The target is 7,8-dihydroneopterin aldolase from an unclassified Candidatus Melainabacteria.

Target sequence: MSSIELKESTNHIEKPLNKKVKCTAINVHNIPCYCSIGIHSEEKKLGQKLFIDVHVDVASDKLTNSDDINDTFSYVDIYKTVQRIAQSKPHSLIETLAEDLALSFLQHSFVLKARVIVRKPHIPFPEFQGDVSVEVERTK

Starting nanobody, numbered sequentially along the chain: QVQLVESGGGLVQPGRSLRLSCAASGYPVDILNIAWYRQAPGKQRELVASITGEGDIKYADSVKGRFTISRDNGKNTVYLQMNSLKPEDTAVYYCNVQYLGYWGQGTQVTVSS

Co-folded model of the target and the binder:
Amino acid sequence: MSSIELKESTNHIEKPLNKKVKCTAINVHNIPCYCSIGIHSEEKKLGQKLFIDVHVDVASDKLTNSDDINDTFSYVDIYKTVQRIAQSKPHSLIETLAEDLALSFLQHSFVLKARVIVRKPHIPFPEFQGDVSVEVERTK
Amino acid sequence: QVQLVESGGGLVQPGRSLRLSCAASGYPVDILNIAWYRQAPGKQRELVASITGEGDIKYADSVKGRFTISRDNGKNTVYLQMNSLKPEDTAVYYCNVQYLGYWGQGTQVTVSS
């Protein structure tokens, strides 16, 4: 089964109205994550720090209808998820990390869209002073 | 893309055991929230057991103490160990990535004398 089936398998009496889909964006910027890549000399010398931005669209009625902090989805949940996934296993590519993060956020019932930017600020090219980032945006 | 392939179903006598496998591809299984559902003929699909990427496990009341969900990250596979099977457990069993609509094709479990 594919992601195309995700949309086609809902036998859709398609969308007479979009009124029920009100979105609230929750943004957490510049989440610092230390990620070890396993190159000892370069890791020790340069540090393996990444910065991660997360933008999650949630269904607004689920946020508004729950004034109980134990029943909400919040920026704390975003921060914890980033730390768990970025630090729980080795990553070879920042693209894979971004994809894994976006997928993880979408596995919540009230999350409609996830956009993740992973920035690597220090690139070991002799004259390069910039950074590299990957952006992934996924909807369900 | 996530693809899920179930296996391990079959015909067994009451009181016996089966182990179902849900092999995942496309993503590491330890970032997926995997659930087993089952659907008997003429009935709605029902949750049987789930395991989150964090390792949190839930069971339906009808299977608690008899079924065990587990995960092998090396094989990228989630298992459902089904012990003390009853005729009421007869169904097609599906694995699923929760809230994303990725489903396997299902595997038939039949518990009959």

All structures and binding effects here are predicted by computation, and none is measured.

What do the nanobody swaps p.Asp30Glu and p.Glu54Gln do, when Asp30 in CDR1 grazes target Arg84 and Lys89, and Glu54 in CDR2 forms a salt bridge with Arg84? The prediction is about level, so the starting design remains the current lead. Glu30 gains a backbone hydrogen bond to Arg84, while neutral Gln54 keeps its packing but loses the salt bridge. Gain and loss may cancel.

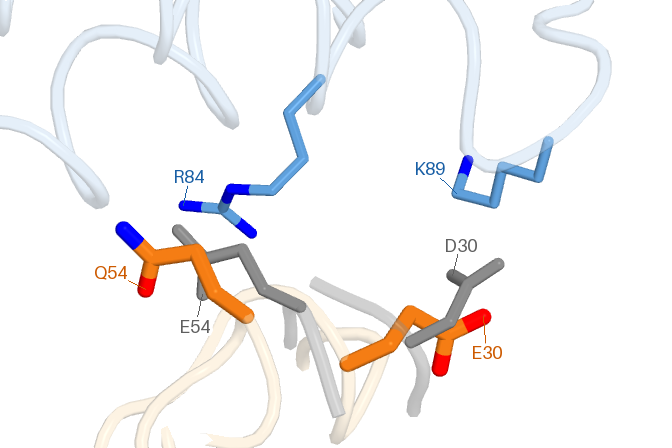
The swaps p.Asp30Glu and p.Glu54Gln near Arg84 and Lys89, with old side chains gray, new ones orange and target residues blue. Only one of the repeated predictions is pictured each time, with dashes for its possible hydrogen bonds; the text counts only contacts that most of the models share.

How do p.Leu32Ile, p.Asn33Ser and p.Val97His fare? Leu32 brushes target Leu103 and Gln107, Asn33 packs and makes a backbone hydrogen bond there with Gln107, and Val97 in CDR3 also lies against Gln107. The variant ranks far lower and cannot be placed reliably. Disturbing three neighbours of one glutamine may be too much.

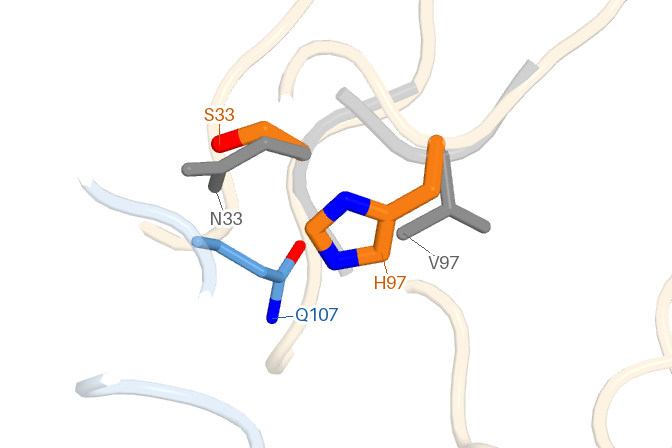
The swaps p.Asn33Ser and p.Val97His near target Gln107, overlaid on the earlier pose.

What about p.Asp30Asn, p.Leu32Ser and p.Asn33Ile, which replace two light CDR1 contacts and the asparagine holding target Gln107? Predicted binding is much weaker, with no dependable pose. Exchanging polar and greasy character at positions 32 and 33 could reshape the loop, though no swap is tested alone.

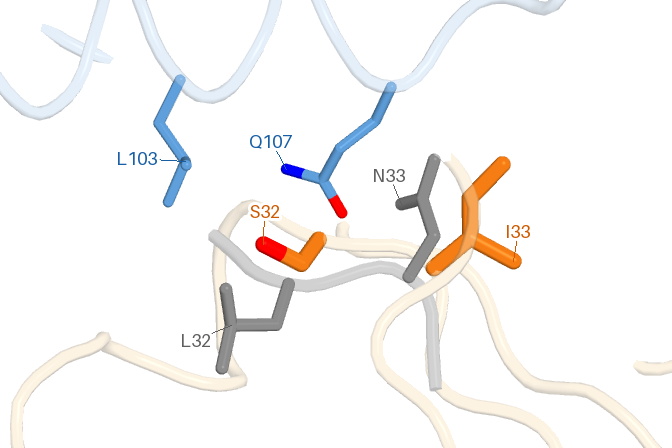
The swaps p.Asn33Ile and p.Leu32Ser near target Leu103 and Gln107, overlaid on the earlier pose.

Asn33 meets target Gln107, and Glu54 pairs with target Arg84, so what follows from p.Asn33Arg with p.Glu54Asp? The pair comes out far behind in the prediction, its placement uncertain. Arginine may crowd Gln107, or the shorter aspartate may fall short of Arg84.

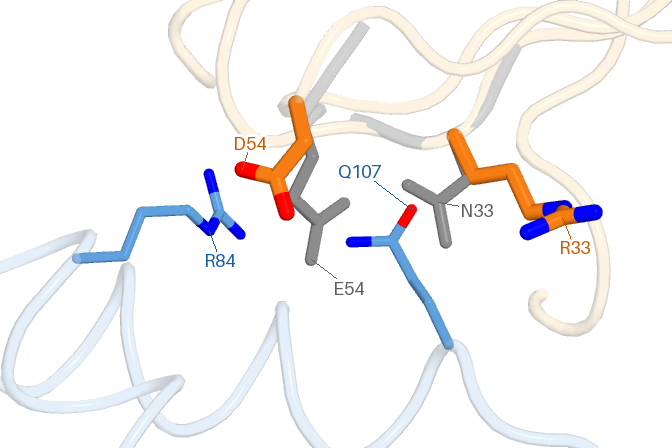
The swaps p.Asn33Arg and p.Glu54Asp near target Arg84 and Gln107, overlaid on the earlier pose.

Where do p.Pro28Glu and p.Tyr99Thr leave the design, given that Pro28 in CDR1 rests on target Lys89 and Tyr99 in CDR3 covers target Gln107, His108 and Ser109? It ranks much lower and has no settled pose. Threonine probably covers less than a ring does, but the proline swap may share the blame.

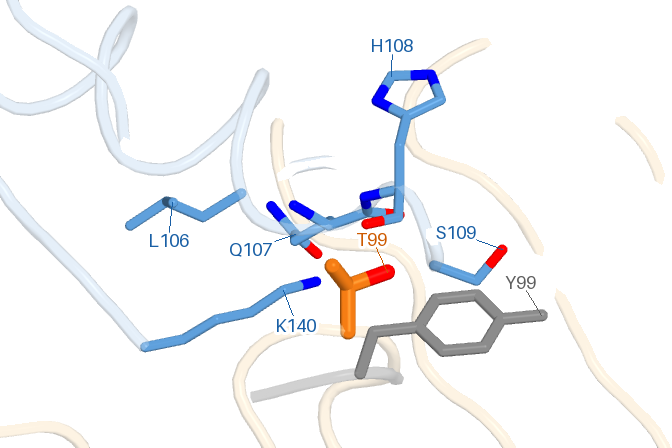
The swap p.Tyr99Thr near target Gln107, His108 and Ser109, overlaid on the earlier pose.

Leu100 in CDR3 nestles among target Leu103, Leu106, Gln107 and Lys140; what does p.Leu100Trp do there? Predicted binding is far weaker, and no convincing arrangement emerges. This swap stands alone, suggesting that a bulky indole fits poorly where leucine sits.

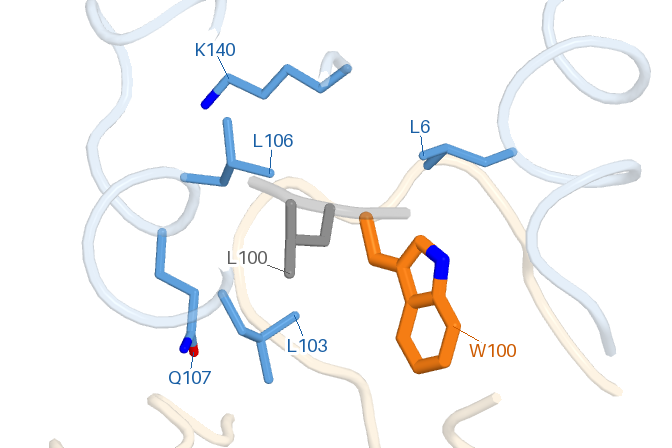
The swap p.Leu100Trp near target Leu103, Leu106, Gln107 and Lys140, overlaid on the earlier pose.

What happens with p.Leu32Asn, p.Gly53Tyr and p.Leu100Gln, where Leu32 skims target Leu103 and Gln107, Gly53 in CDR2 skims target Arg84, and Leu100 fills the patch around target Leu106? The trio falls far behind in the prediction, without a trustworthy pose. Polar glutamine may suit that greasy patch badly, although the other swaps could matter too.

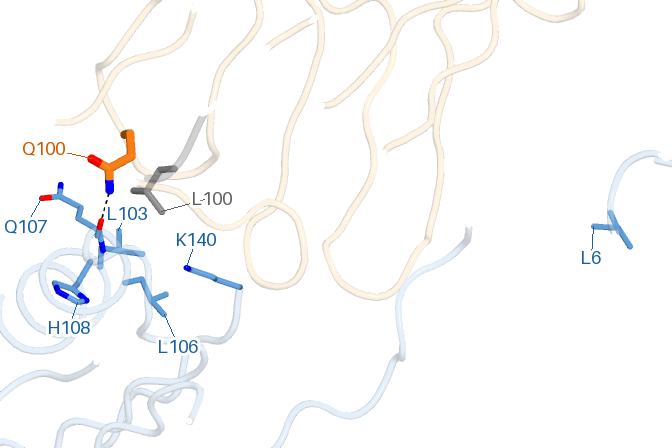
The swap p.Leu100Gln near target Leu103, Leu106, Gln107 and Lys140.

Ile31 in CDR1 lies against target Asp100 and bonds through its backbone to Gln107, while Leu32 makes only glancing contact. What comes of p.Ile31Leu with p.Leu32Phe? The design ranks far lower, and its position is unresolved. Both residues stay hydrophobic, so shape or size is the likelier problem.

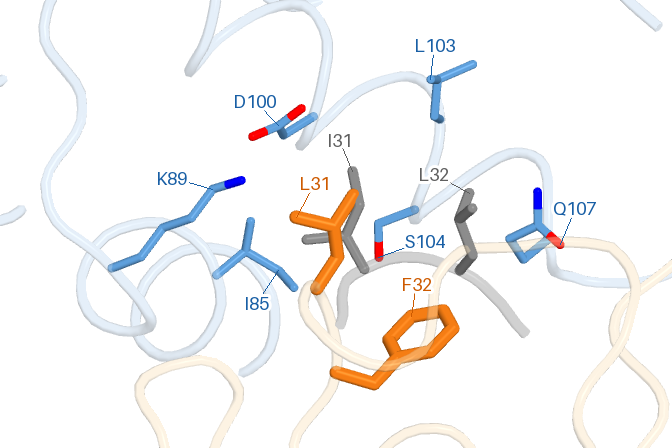
The swaps p.Ile31Leu and p.Leu32Phe near target Asp100, Leu103 and Gln107.

And p.Ile31Leu alone, at that same contact with target Asp100 and Gln107? Predicted binding is weaker, though less severely, and the pose is again uncertain. Isoleucine's branch near the backbone may help set the loop's shape, and Phe32 apparently added to the previous loss.

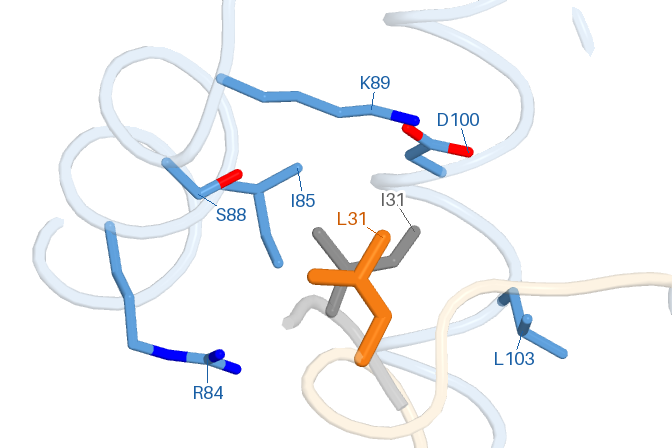
The swap p.Ile31Leu near target Ile85, Asp100 and Leu103.

What does p.Tyr99Phe do to the ring lying across target Gln107, His108 and Ser109? The ranking hardly moves, and the current lead stays. Phe99 keeps the same partners, so the hydroxyl appears dispensable.

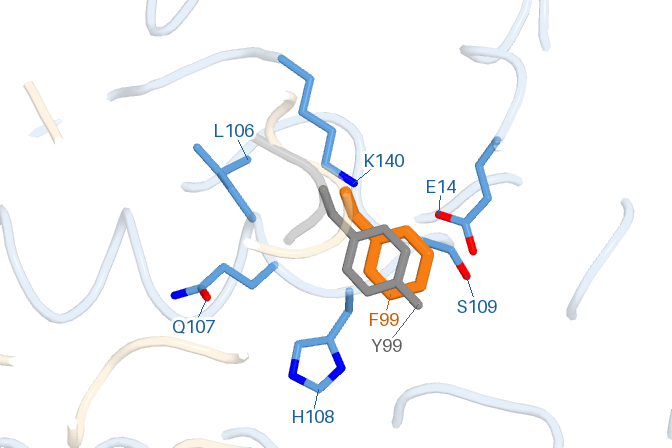
The swap p.Tyr99Phe near target Gln107, His108 and Ser109.

How does p.Asp30Ser with p.Leu100Thr compare, replacing a faint contact with target Arg84 and Lys89 and the leucine beside target Leu103 and Leu106? It comes out well behind in the prediction, by a large margin and with no reliable placement. Threonine may be too short and polar for leucine's seat, though Ser30 could contribute.

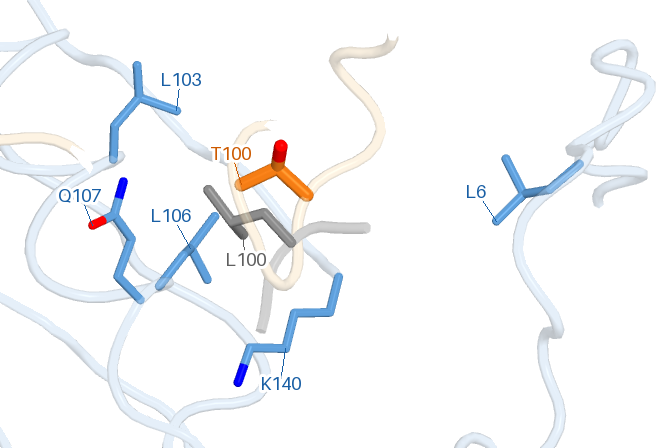
The swap p.Leu100Thr near target Leu103, Leu106, Gln107 and Lys140.

Pro28 leans on target Lys89, and Tyr102 in CDR3 has no lasting target contact; what is the effect of p.Pro28Met with p.Tyr102Gln? Predicted binding is about unchanged, so neither is kept. Met28 only grazes Lys89, and Gln102 stays clear. As the pose shifts, Leu32 gains packing on target Leu103 and Leu100 loses target Lys140, perhaps an even trade.

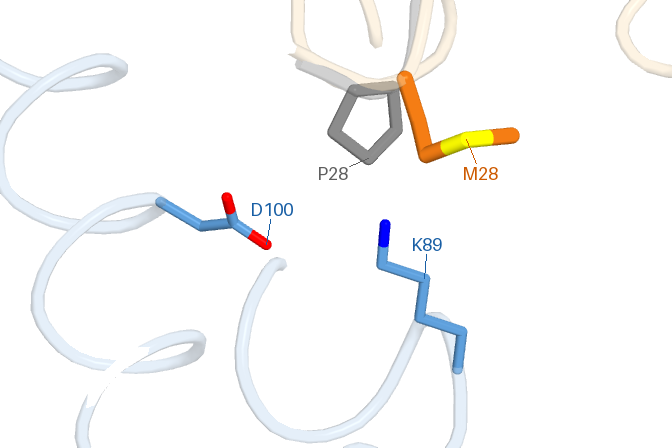
The swap p.Pro28Met near target Lys89 and Asp100.

Tyr27 in CDR1 hydrogen-bonds to target Glu99 and lies against both it and Leu103. What does p.Tyr27Leu bring? The variant ranks lower, with an uncertain pose. Leucine cannot make that bond, but its branched shape may also sit awkwardly, so the cause remains open.

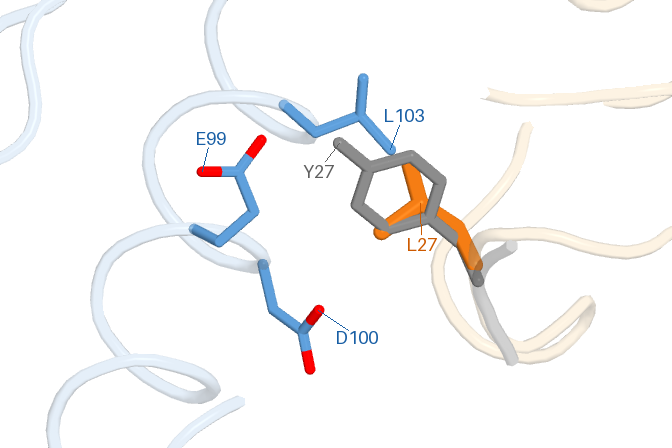
The swap p.Tyr27Leu near target Glu99, Asp100 and Leu103, overlaid on the earlier pose.

What does p.Asp30Glu do by itself, where aspartate just reaches target Arg84 and Lys89? It comes out ahead in the prediction and becomes the current lead. The pose shifts, and Glu30 makes a backbone hydrogen bond to Arg84. The longer acid may suit this positive area. The first step differed only by also having Gln54, which suggests that Glu54's salt bridge is worth keeping.

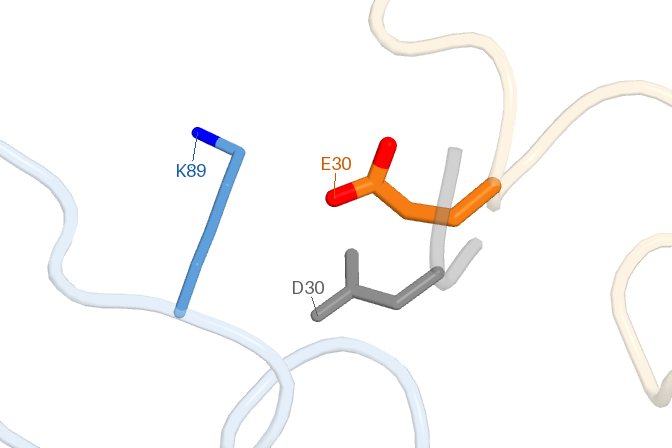
The swap p.Asp30Glu near target Lys89.

How does the current lead respond to p.Tyr27Asn, p.Lys58Arg and p.Leu100Lys? Tyr27 touches target Glu99 and Leu103, Lys58 in CDR2 has no regular partner, and Leu100 sits between target leucines and Lys140. Predicted binding is much weaker, and no clear pose forms. A positive charge beside Lys140 in a greasy patch is a plausible culprit, though not an isolated one.

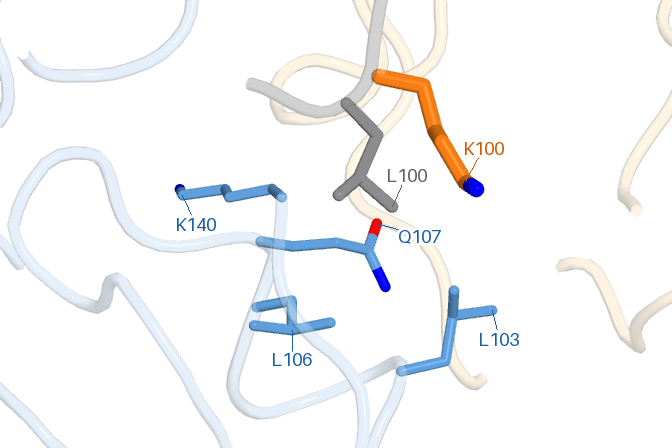
The swap p.Leu100Lys near target Leu103, Leu106, Gln107 and Lys140, overlaid on the earlier pose.

What results from p.Gly53Gln and p.Tyr99His, with Gly53 scarcely meeting target Arg84 and Tyr99 spanning target Gln107, His108 and Ser109? The variant ranks higher, and both swaps join the current lead. Gln53 packs against and hydrogen-bonds to target Arg84 and Ser104, including Ser104's backbone, while His99 keeps the ring's contacts. The pose shifts, costing Glu30 its bond to Arg84. The new polar contacts may explain the gain, but neither swap is tested separately.

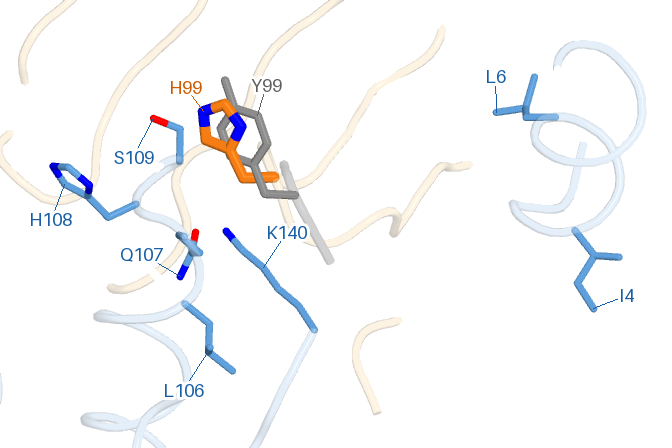
The swap p.Tyr99His near target Gln107, His108 and Ser109.

What about p.Tyr27Ala, p.Pro28Ala and p.Tyr102Ile, when Tyr27 holds target Glu99 and Leu103, Pro28 meets target Lys89, and Tyr102 lacks a steady partner? Predicted binding is stronger, and all three enter the current lead. Ala27 and Ala28 merely brush Leu103 and Lys89, and Ile102 stays clear. The pose shifts, bringing Leu32 against target Leu103. Smaller residues may let CDR1 settle differently, though the contacts alone do not explain the gain. Tyr27's hydrogen bond is evidently not essential in this setting.

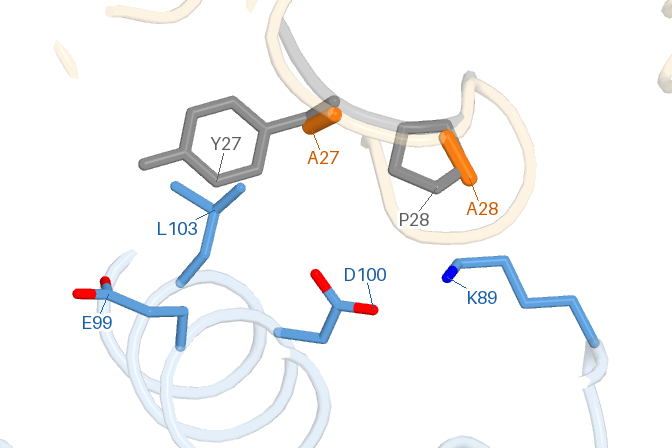
The swaps p.Tyr27Ala and p.Pro28Ala near target Lys89, Glu99, Asp100 and Leu103.

That design is the best overall, ranking far higher than the start, with moderate confidence in its predicted interface. It carries p.Tyr27Ala, p.Pro28Ala, p.Asp30Glu, p.Gly53Gln, p.Tyr99His and p.Tyr102Ile.

Final sequence: QVQLVESGGGLVQPGRSLRLSCAASGAAVEILNIAWYRQAPGKQRELVASITQEGDIKYADSVKGRFTISRDNGKNTVYLQMNSLKPEDTAVYYCNVQHLGIWGQGTQVTVSS

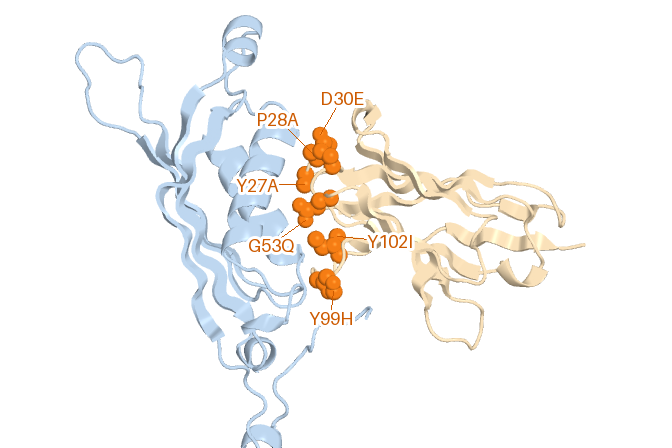
The final complex, with the target pale blue, the nanobody pale orange and side chains that differ from the start as orange spheres.

The predictions favor a binder that surrounds the target's helical Gln107, using backbone hydrogen bonds from Ile31 and Asn33 and packing from Val97, a ring at position 99 and Leu100. Hydrophobic Leu32 and framework Val2 cover target Leu103, Leu100 also meets target Leu106 and Lys140, and Ile31 rests on target Ile85 and Asp100. The positive side of the site suits long polar or acidic side chains: Gln53 at target Arg84 and Ser104, Glu54 at Arg84, and Glu30 at Lys89. Alanines at binder positions 27 and 28 work as part of a combination.

The predictions disfavor leucine at binder positions 27 or 31 and tryptophan at 100. Polar or charged residues at 100, threonine at 99 and replacements at 32, 33 or 97 also warrant caution, although these appear only alongside other swaps.